The target is a DUF3219 family protein from Bacillales, possibly just one domain of it.

Target sequence: MAKQVILNGNRIDVYNYKEETVAEKGEQAIHLSFDFKVSHQEYHDITTLLYDLYFDVSVPEDALEFRGMIDKYYTSLTNLYEEDAVGEFHLELKETDGEED

Starting binder, a 119-residue nanobody: QVQLAETGGGLVQPGGARTLSCAASESIISTWDIGWYRQAPGKPRELVAEIKSDGEIEYGDSLKGRFTISRDNAANTVNLQMNNLAPEDTALYYCNAFYEDDYDPAMYWGQGTQVTVSS

This is the structural model for those sequences.
Amino acid sequence: MAKQVILNGNRIDVYNYKEETVAEKGEQAIHLSFDFKVSHQEYHDITTLLYDLYFDVSVPEDALEFRGMIDKYYTSLTNLYEEDAVGEFHLELKETDGEED
Amino acid sequence: QVQLAETGGGLVQPGGARTLSCAASESIISTWDIGWYRQAPGKPRELVAEIKSDGEIEYGDSLKGRFTISRDNAANTVNLQMNNLAPEDTALYYCNAFYEDDYDPAMYWGQGTQVTVSS
Repeated sequence: MAKQVILNGNRIDVYNYKEETVAEKGEQAIHLSFDFKVSHQEYHDITTLLYDLYFDVSVPEDALEFRGMIDKYYTSLTNLYEEDAVGEFHLELKETDGEED
Repeated sequence: QVQLAETGGGLVQPGGARTLSCAASESIISTWDIGWYRQAPGKPRELVAEIKSDGEIEYGDSLKGRFTISRDNAANTVNLQMNNLAPEDTALYYCNAFYEDDYDPAMYWGQGTQVTVSS
């Protein structure tokens, strides 16, 4: 079964998904960690999405919704021998109470 | 992977000065975009200053003239000099490192350092 994370309405099929609650500044906060693949055609749309400071995060399988920020991301592996190279991204998100209104 | 560490925060009297320092666990300070952001309680995180990989500098709209960003490649740090501090400058100050690349982009936030300007 593919797991999905939705970031600002953009559906991402993820793997190596981890969800945990971390104590921050006297409050419990959700922290997500996962990987996903990005095709050459999707790269611009994904990197543009990752430029946003704040995200409406949804994980439908867990009935989980929260506002978050990206803590970090990076690419982990690239298939150097394929003409249609695929990037693998690692993304970590944390729950925040910041507002972008 | 990259780890960012902010130092230099603390309690400051109005009109005072502070230098914040962002250190990176890898030698990225000379080749990545490094920025300082701040977030006051109940407000969105906002850009304070950014120094691009090519040396171009951008400051937040309301912060020019009081804050100076600089890169110290020998120390592998990016520093934010803050002068004439006021209570409205009270915030958590965060370091951001961003590698803009068509194939291997990356972005990291530090944990933040608190600057508190007493009233």

The site combined a strand, target residues 69–75, with neighboring helical residues Tyr43 and Tyr51. The binder's CDR3 loop ran along the strand, flanked by framework residues Gln1, Pro44, Arg45 and Trp109. Numbering is sequential along each chain rather than by an antibody scheme.

All structures and binding effects here were computed, and none was tested experimentally. Each round altered the incumbent, the best design so far. Within the rounds, Gln1 and positions 98–108 belong to the binder, and all other residues to the target.

## Round 1: Y103L and Y108V

Tyr103 hydrogen-bonded to target Tyr43 through backbone, while Tyr108 rested against Lys72 and Tyr74. My read on the pair was a large predicted loss in affinity. No reliable pose emerged, leaving the cause unclear, and the starting design stayed.

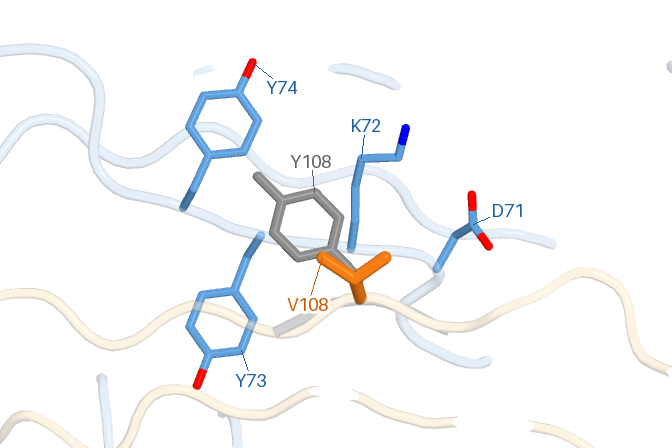
Y108V overlaid on the earlier pose near target Lys72 and Tyr74, with the old side chain gray, the new one orange and target residues blue. Here and below, any dashes link polar atoms that lie close in one sampled model; the description keeps to bonds found in a majority of the models.

## Round 2: F98W

Phe98 lay against target Tyr51. No real effect on affinity was expected from this substitution. Tryptophan kept that contact and hydrogen-bonded to Tyr73, but Pro105 left Tyr43, perhaps offsetting the gain. The incumbent stood.

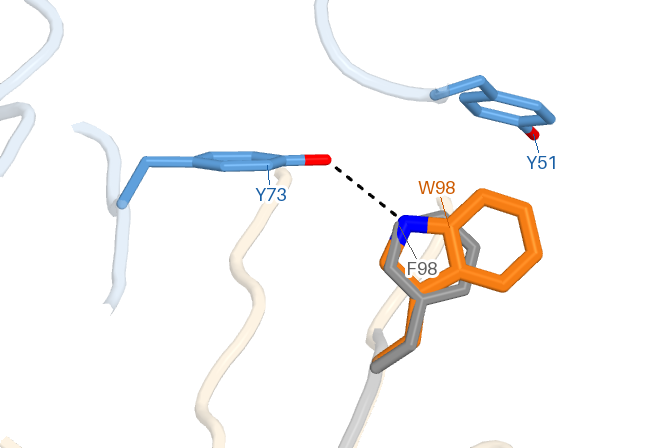
F98W beside target Tyr51 and Tyr73.

## Round 3: D104V and M107I

Asp104 hydrogen-bonded to target Thr75; Met107 contacted Ile70 and Tyr73, pairing backbones with the latter. The predicted annotation was strongly affinity-reducing. The discarded variant had no dependable pose, though branching near the backbone may have suited this loop poorly.

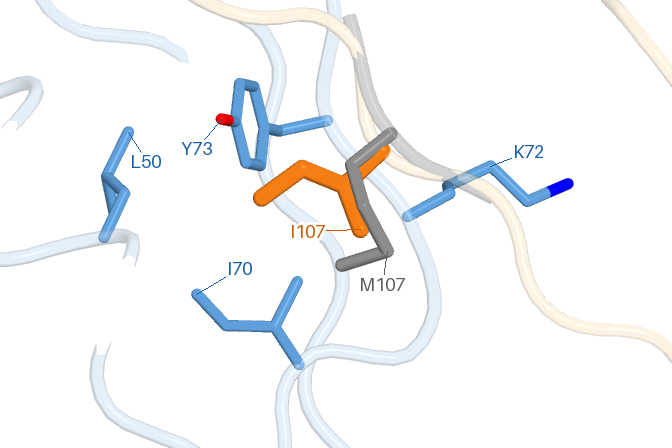
M107I overlaid on the earlier pose near target Ile70 and Tyr73.

## Round 4: D104Q and Y108L

These replaced Asp104, bonded to target Thr75, and Tyr108, lying against Lys72 and Tyr74. Relative to the incumbent, the pair seemed to disfavor the modeled complex and was dropped. Both new residues only grazed the target, and Gln1 stopped packing against Tyr74. New backbone bonds from Pro105 to Thr75 apparently could not compensate.

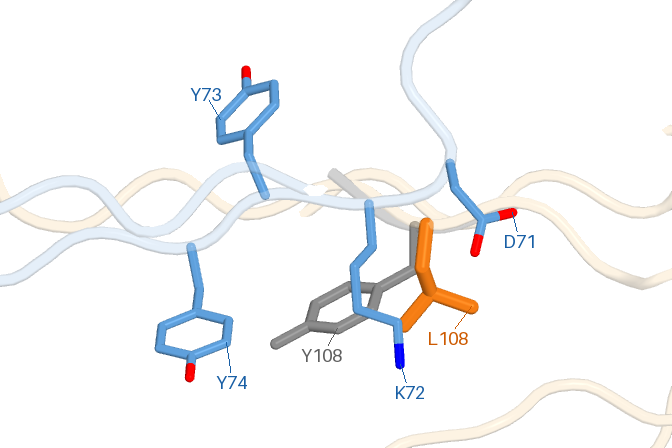
Y108L beside target Asp71, Lys72 and Tyr74.

## Round 5: F98L and D104S

Phe98 touched target Tyr51, and Asp104 bonded to Thr75. I read the prediction as a probable gain in affinity, and both substitutions were carried forward. Leucine still met Tyr51, while serine barely reached Thr75. Pro105 traded its Tyr73 contact for backbone pairing with Thr75, which may have secured the loop, though neither substitution could be credited alone.

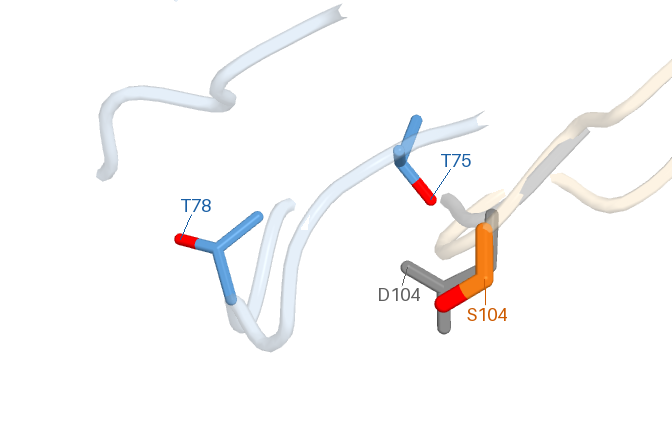
D104S near target Thr75 and Thr78.

## Round 6: D101N and Y108N

Asp101 had a backbone hydrogen bond to target Tyr43, and Tyr108 covered Lys72 and Tyr74. The computed effect on affinity was severely detrimental, so the incumbent remained. Both asparagines made only glancing contact, Gln1 lost its bond to Tyr74, and Leu98 left Tyr51. Weakening several attachments together probably outweighed Pro105's return to Tyr73.

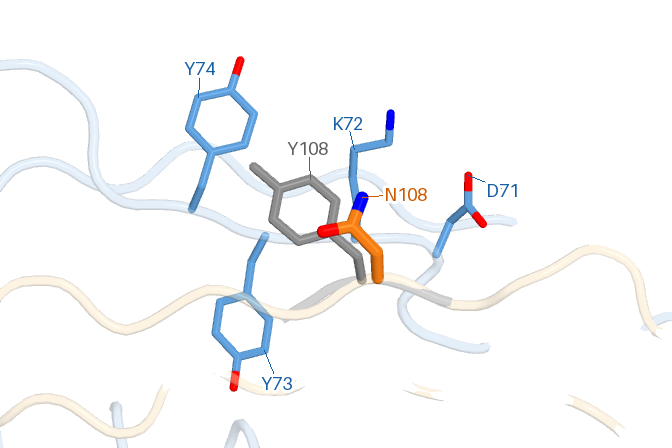
Y108N near target Asp71, Lys72 and Tyr74.

## Round 7: Y103F and M107Q

Tyr103 now only brushed the target, whereas Met107 lay against Ile70 and Tyr73. The pair was annotated as sharply affinity-reducing in the model and set aside. Phe103 made backbone bonds to Tyr43 and Thr75, and Glu100 bonded to Tyr51. Gln107 retained Tyr73 but lost Ile70, suggesting that a polar amide was a poor replacement for methionine's hydrophobic chain.

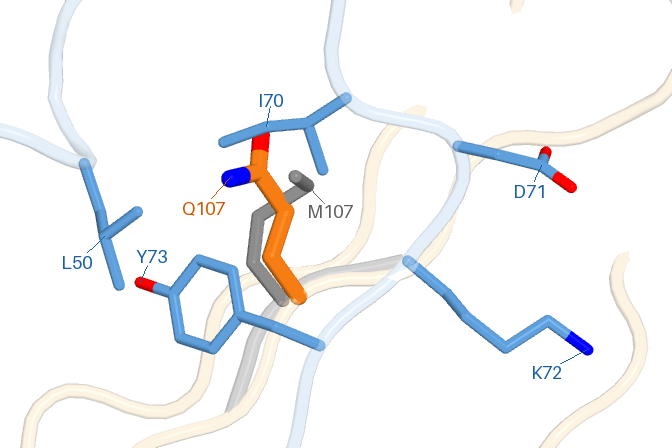
M107Q beside target Ile70 and Tyr73.

## Round 8: P105N and Y108E

Pro105 nestled against target Tyr43, Thr75 and Phe89, and Tyr108 against Lys72 and Tyr74. The substitutions were predicted to strongly disfavor complex formation and were not kept. Asn105 bonded to Thr75 through backbone but lost the packing, while Glu108 retained only Lys72. Gln1 and Leu98 also disengaged. Polar side chains probably matched these aromatic surfaces poorly.

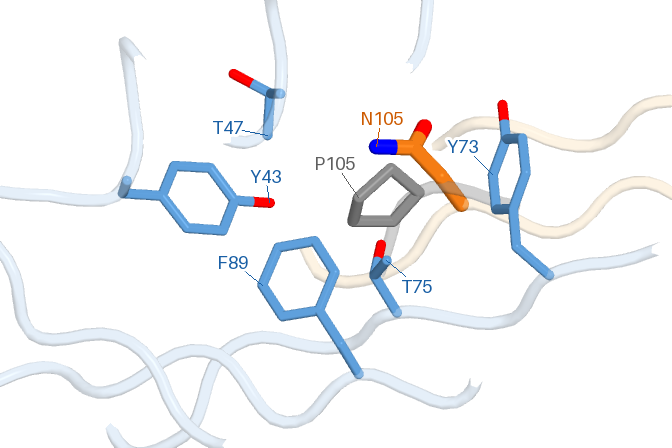
P105N near target Tyr43, Thr75 and Phe89.

## Round 9: P105L and Y108N

Proline's contacts with target Tyr43, Thr75 and Phe89 and tyrosine's with Lys72 and Tyr74 were again in play. My reading of the model was a probable loss in affinity, leaving the incumbent in place. Leu105 kept the Thr75 backbone pairing but shifted toward Thr47 and Tyr73. Asn108 scarcely touched the strand, and Asp102 lost its bond to Tyr43. Either substitution could have loosened the loop.

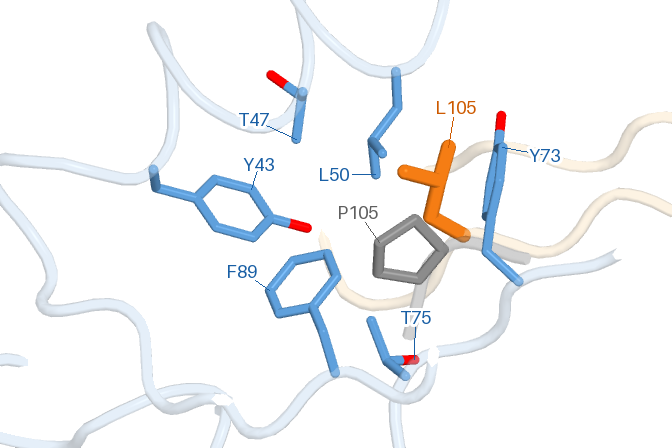
P105L among target Thr47, Tyr73, Thr75 and Phe89.

## Round 10: D102G and S104Q

Asp102 had a backbone bond to target Tyr43, and Ser104 skimmed Thr75 and Thr78. The expected effect on affinity was beneficial, making this the new incumbent. The contacts did not explain it: both new residues hardly met the target, and Leu98 slipped from Tyr51. Glycine's flexibility or the removal of a negative charge may have helped.

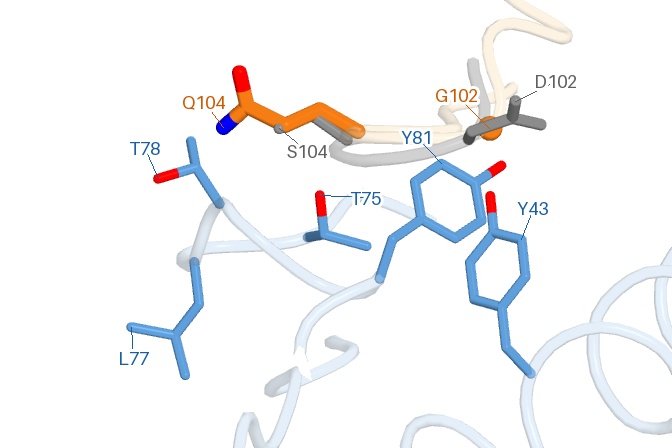
S104Q and D102G near target Tyr43, Thr75 and Leu77.

## Round 11: L98F

Leu98 was just within reach of target Tyr51 and Tyr73. Restoring phenylalanine earned a predicted annotation of affinity-reducing, so leucine stayed. The ring regained packing against Tyr51, leaving the loss unexplained. An extra contact was no guarantee of a better design.

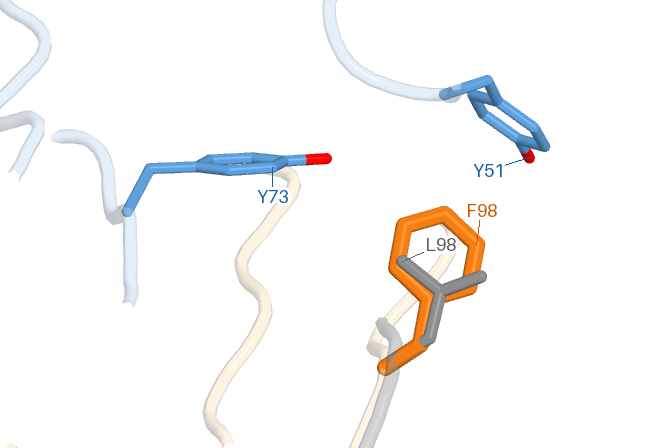
L98F beside target Tyr51 and Tyr73.

## Round 12: Y103N and P105Y

Tyr103 leaned on target Tyr81, and Pro105 sat among Tyr43, Tyr73, Thr75 and Phe89. Against the incumbent, the pair appeared to heavily disfavor the computed complex and was dropped. No trustworthy pose was found. Tyrosine may have been too large for proline's niche, although Y103N could also have contributed.

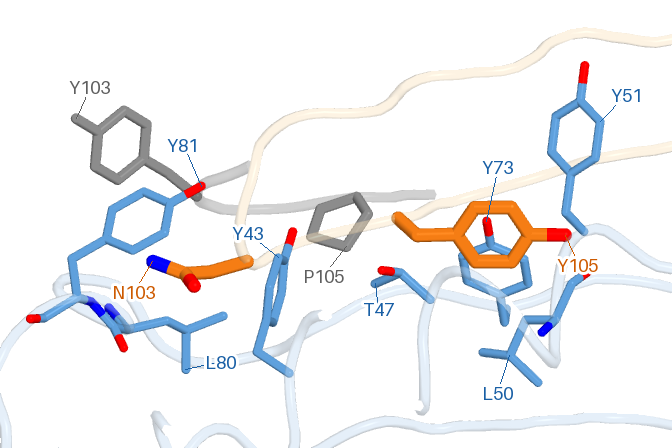
P105Y and Y103N overlaid on the earlier pose near target Tyr43, Tyr73 and Tyr81.

## Round 13: G102V and Y108F

Gly102 grazed target Tyr43, and Tyr108 contacted Lys72 and Tyr74. I took the prediction as a probable loss in affinity, and the incumbent held. Both replacements reproduced those contacts, so the cause was not visible. Glycine's backbone freedom or tyrosine's hydroxyl might have mattered.

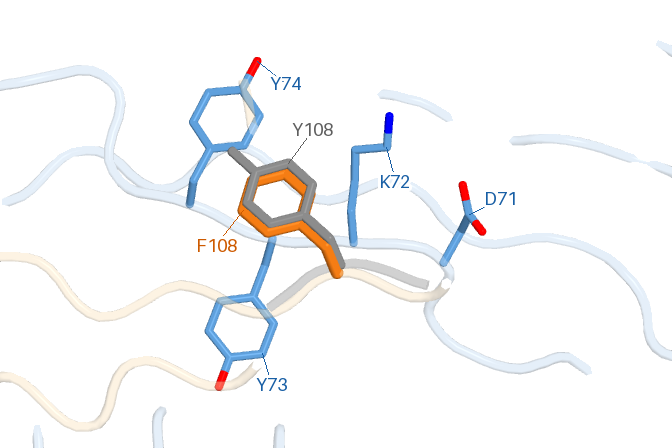
Y108F beside target Lys72 and Tyr74.

## Round 14: A106R

Ala106 sat against target Tyr74. The modeled effect on affinity was highly detrimental, and alanine was retained. No credible pose remained. Because this substitution came alone, it suggested that a long, charged side chain could not be accommodated so close to the strand.

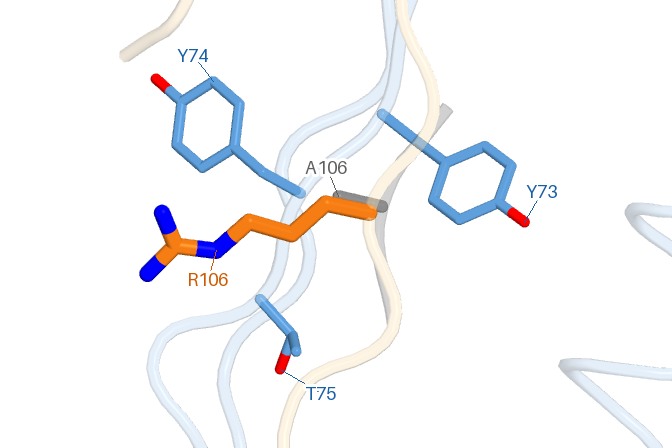
A106R near target Tyr73, Tyr74 and Thr75.

## Round 15: Y103L

Tyr103 rested on target Tyr81. The computed annotation was affinity-neutral, and the incumbent stayed. Leucine contacted Leu77 and bonded to Tyr43 through backbone, while Leu98 and Glu100 engaged Tyr51. One hydrophobic contact apparently stood in for another. This cast suspicion on Y108V in round 1, although the surrounding loop had since changed.

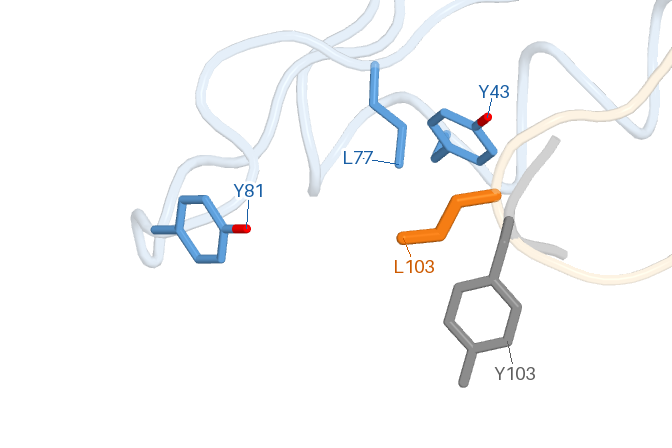
Y103L near target Tyr43, Leu77 and Tyr81.

## Round 16: P105R and Y108K

Pro105 occupied the niche formed by target Tyr43, Tyr73, Thr75 and Phe89, while Tyr108 spanned Lys72 and Tyr74. The pair was predicted to greatly disfavor complex formation and was discarded. Its pose was unresolved, but arginine may have crowded the niche, and lysine may have been repelled by Lys72.

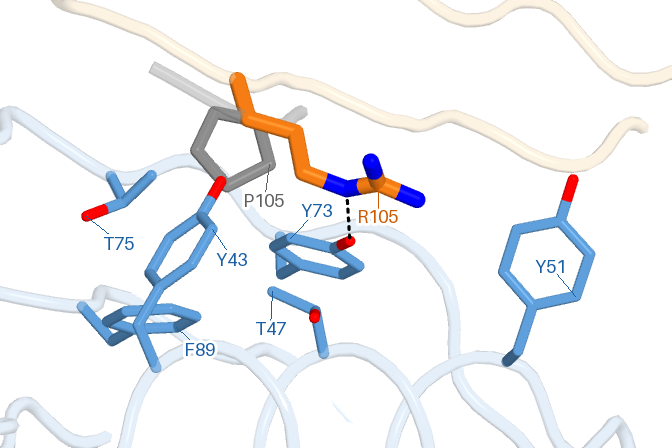
P105R overlaid on the earlier pose near target Tyr43, Tyr73 and Phe89.

## Round 17: G102P and M107S

Gly102 lightly touched target Tyr43, and Met107 contacted Ile70 and Tyr73. My read was a steep predicted loss in affinity, so neither substitution survived. The model found no convincing pose. Serine was probably too short to replace methionine's packing, and proline may have restricted the loop.

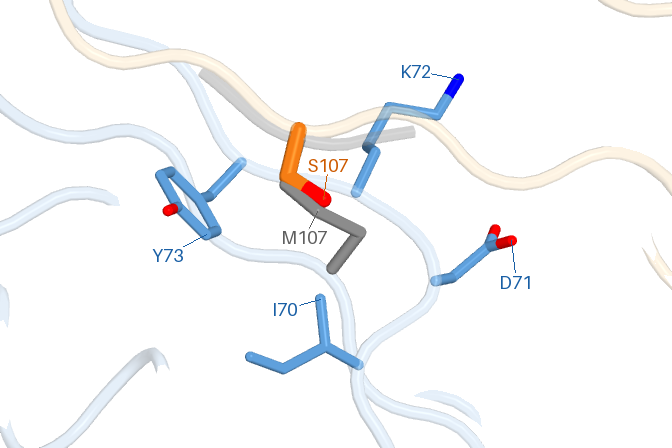
M107S overlaid on the earlier pose near target Ile70 and Tyr73.

## Round 18: P105A

Pro105 was surrounded by target Tyr43, Tyr73, Thr75 and Phe89. The predicted effect on affinity was beneficial, and alanine joined the incumbent. It kept the Phe89 contact and formed backbone hydrogen bonds with Thr75. Leu98 returned to Tyr51, and Glu100 and Gln104 bonded to Tyr43. A small nonpolar residue without proline's ring probably let the loop settle more favorably.

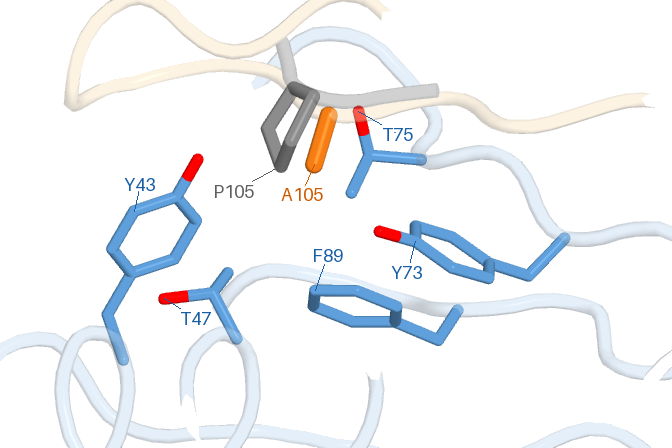
P105A among target Tyr43, Thr75 and Phe89.

## Round 19: G102P and A105I

Gly102 brushed target Tyr43, while Ala105 bonded to Thr75 and touched Phe89. The pair was annotated as strongly affinity-reducing in the model and was not adopted. Ile105 kept those contacts and added packing against Tyr73 and Thr75, but Pro102 had no stable partner. Leu98 left Tyr51, and Glu100 lost its Tyr43 bond. Added bulk, stiffness or both may have displaced the loop.

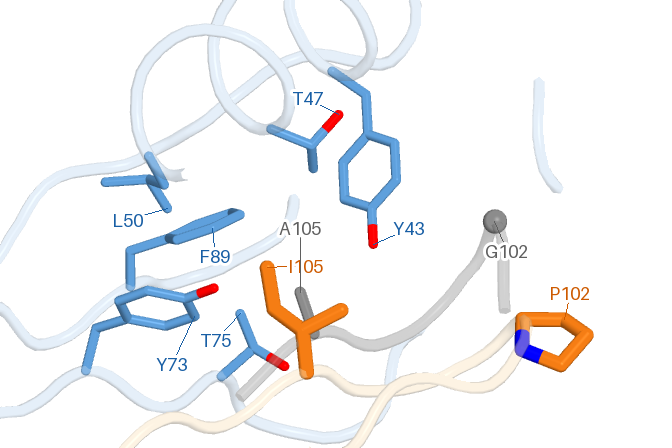
A105I and G102P near target Tyr43, Tyr73, Thr75 and Phe89.

## What the target wants

The best design came from round 18 and carried F98L, D102G, D104Q and P105A. Its predicted binding was far better than the starting design's, with a confidently modeled interface.

Final sequence: QVQLAETGGGLVQPGGARTLSCAASESIISTWDIGWYRQAPGKPRELVAEIKSDGEIEYGDSLKGRFTISRDNAANTVNLQMNNLAPEDTALYYCNALYEDGYQAAMYWGQGTQVTVSS

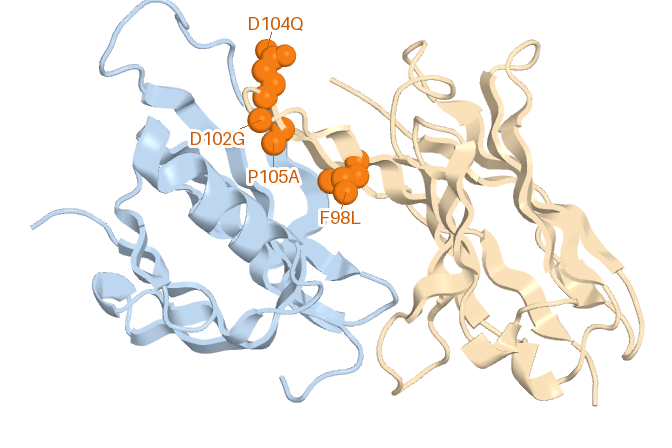
The final complex, with the target pale blue, the binder pale orange and side chains that differ from the start as orange spheres.

The predictions favored a binder that paired its backbone with the target strand: Ala105 with target Thr75, and Met107 with target Tyr73. Binder Trp109, never varied, continued this interface against target Leu53 and residues 69–71, while framework Pro44 and Arg45 met target Tyr54.

Along the strand, the models preferred small nonpolar side chains at binder positions 105 and 106, methionine at 107 to reach target Ile70, and tyrosine at 108 against target Lys72. Every variant altering 107 or 108 fared worse, though always with a second substitution present. Farther out, leucine was preferred to phenylalanine at binder 98, beside target Tyr51, and binder Glu100 bonded to target Tyr43. Binder 103 accepted tyrosine or leucine, while Gly102 and Gln104 were supported only as a pair.

The predictions argued most directly against arginine at binder 106. More tentatively, they discouraged bulky or polar side chains at 105, polar replacements at 107 and 108, and valine or proline at 102.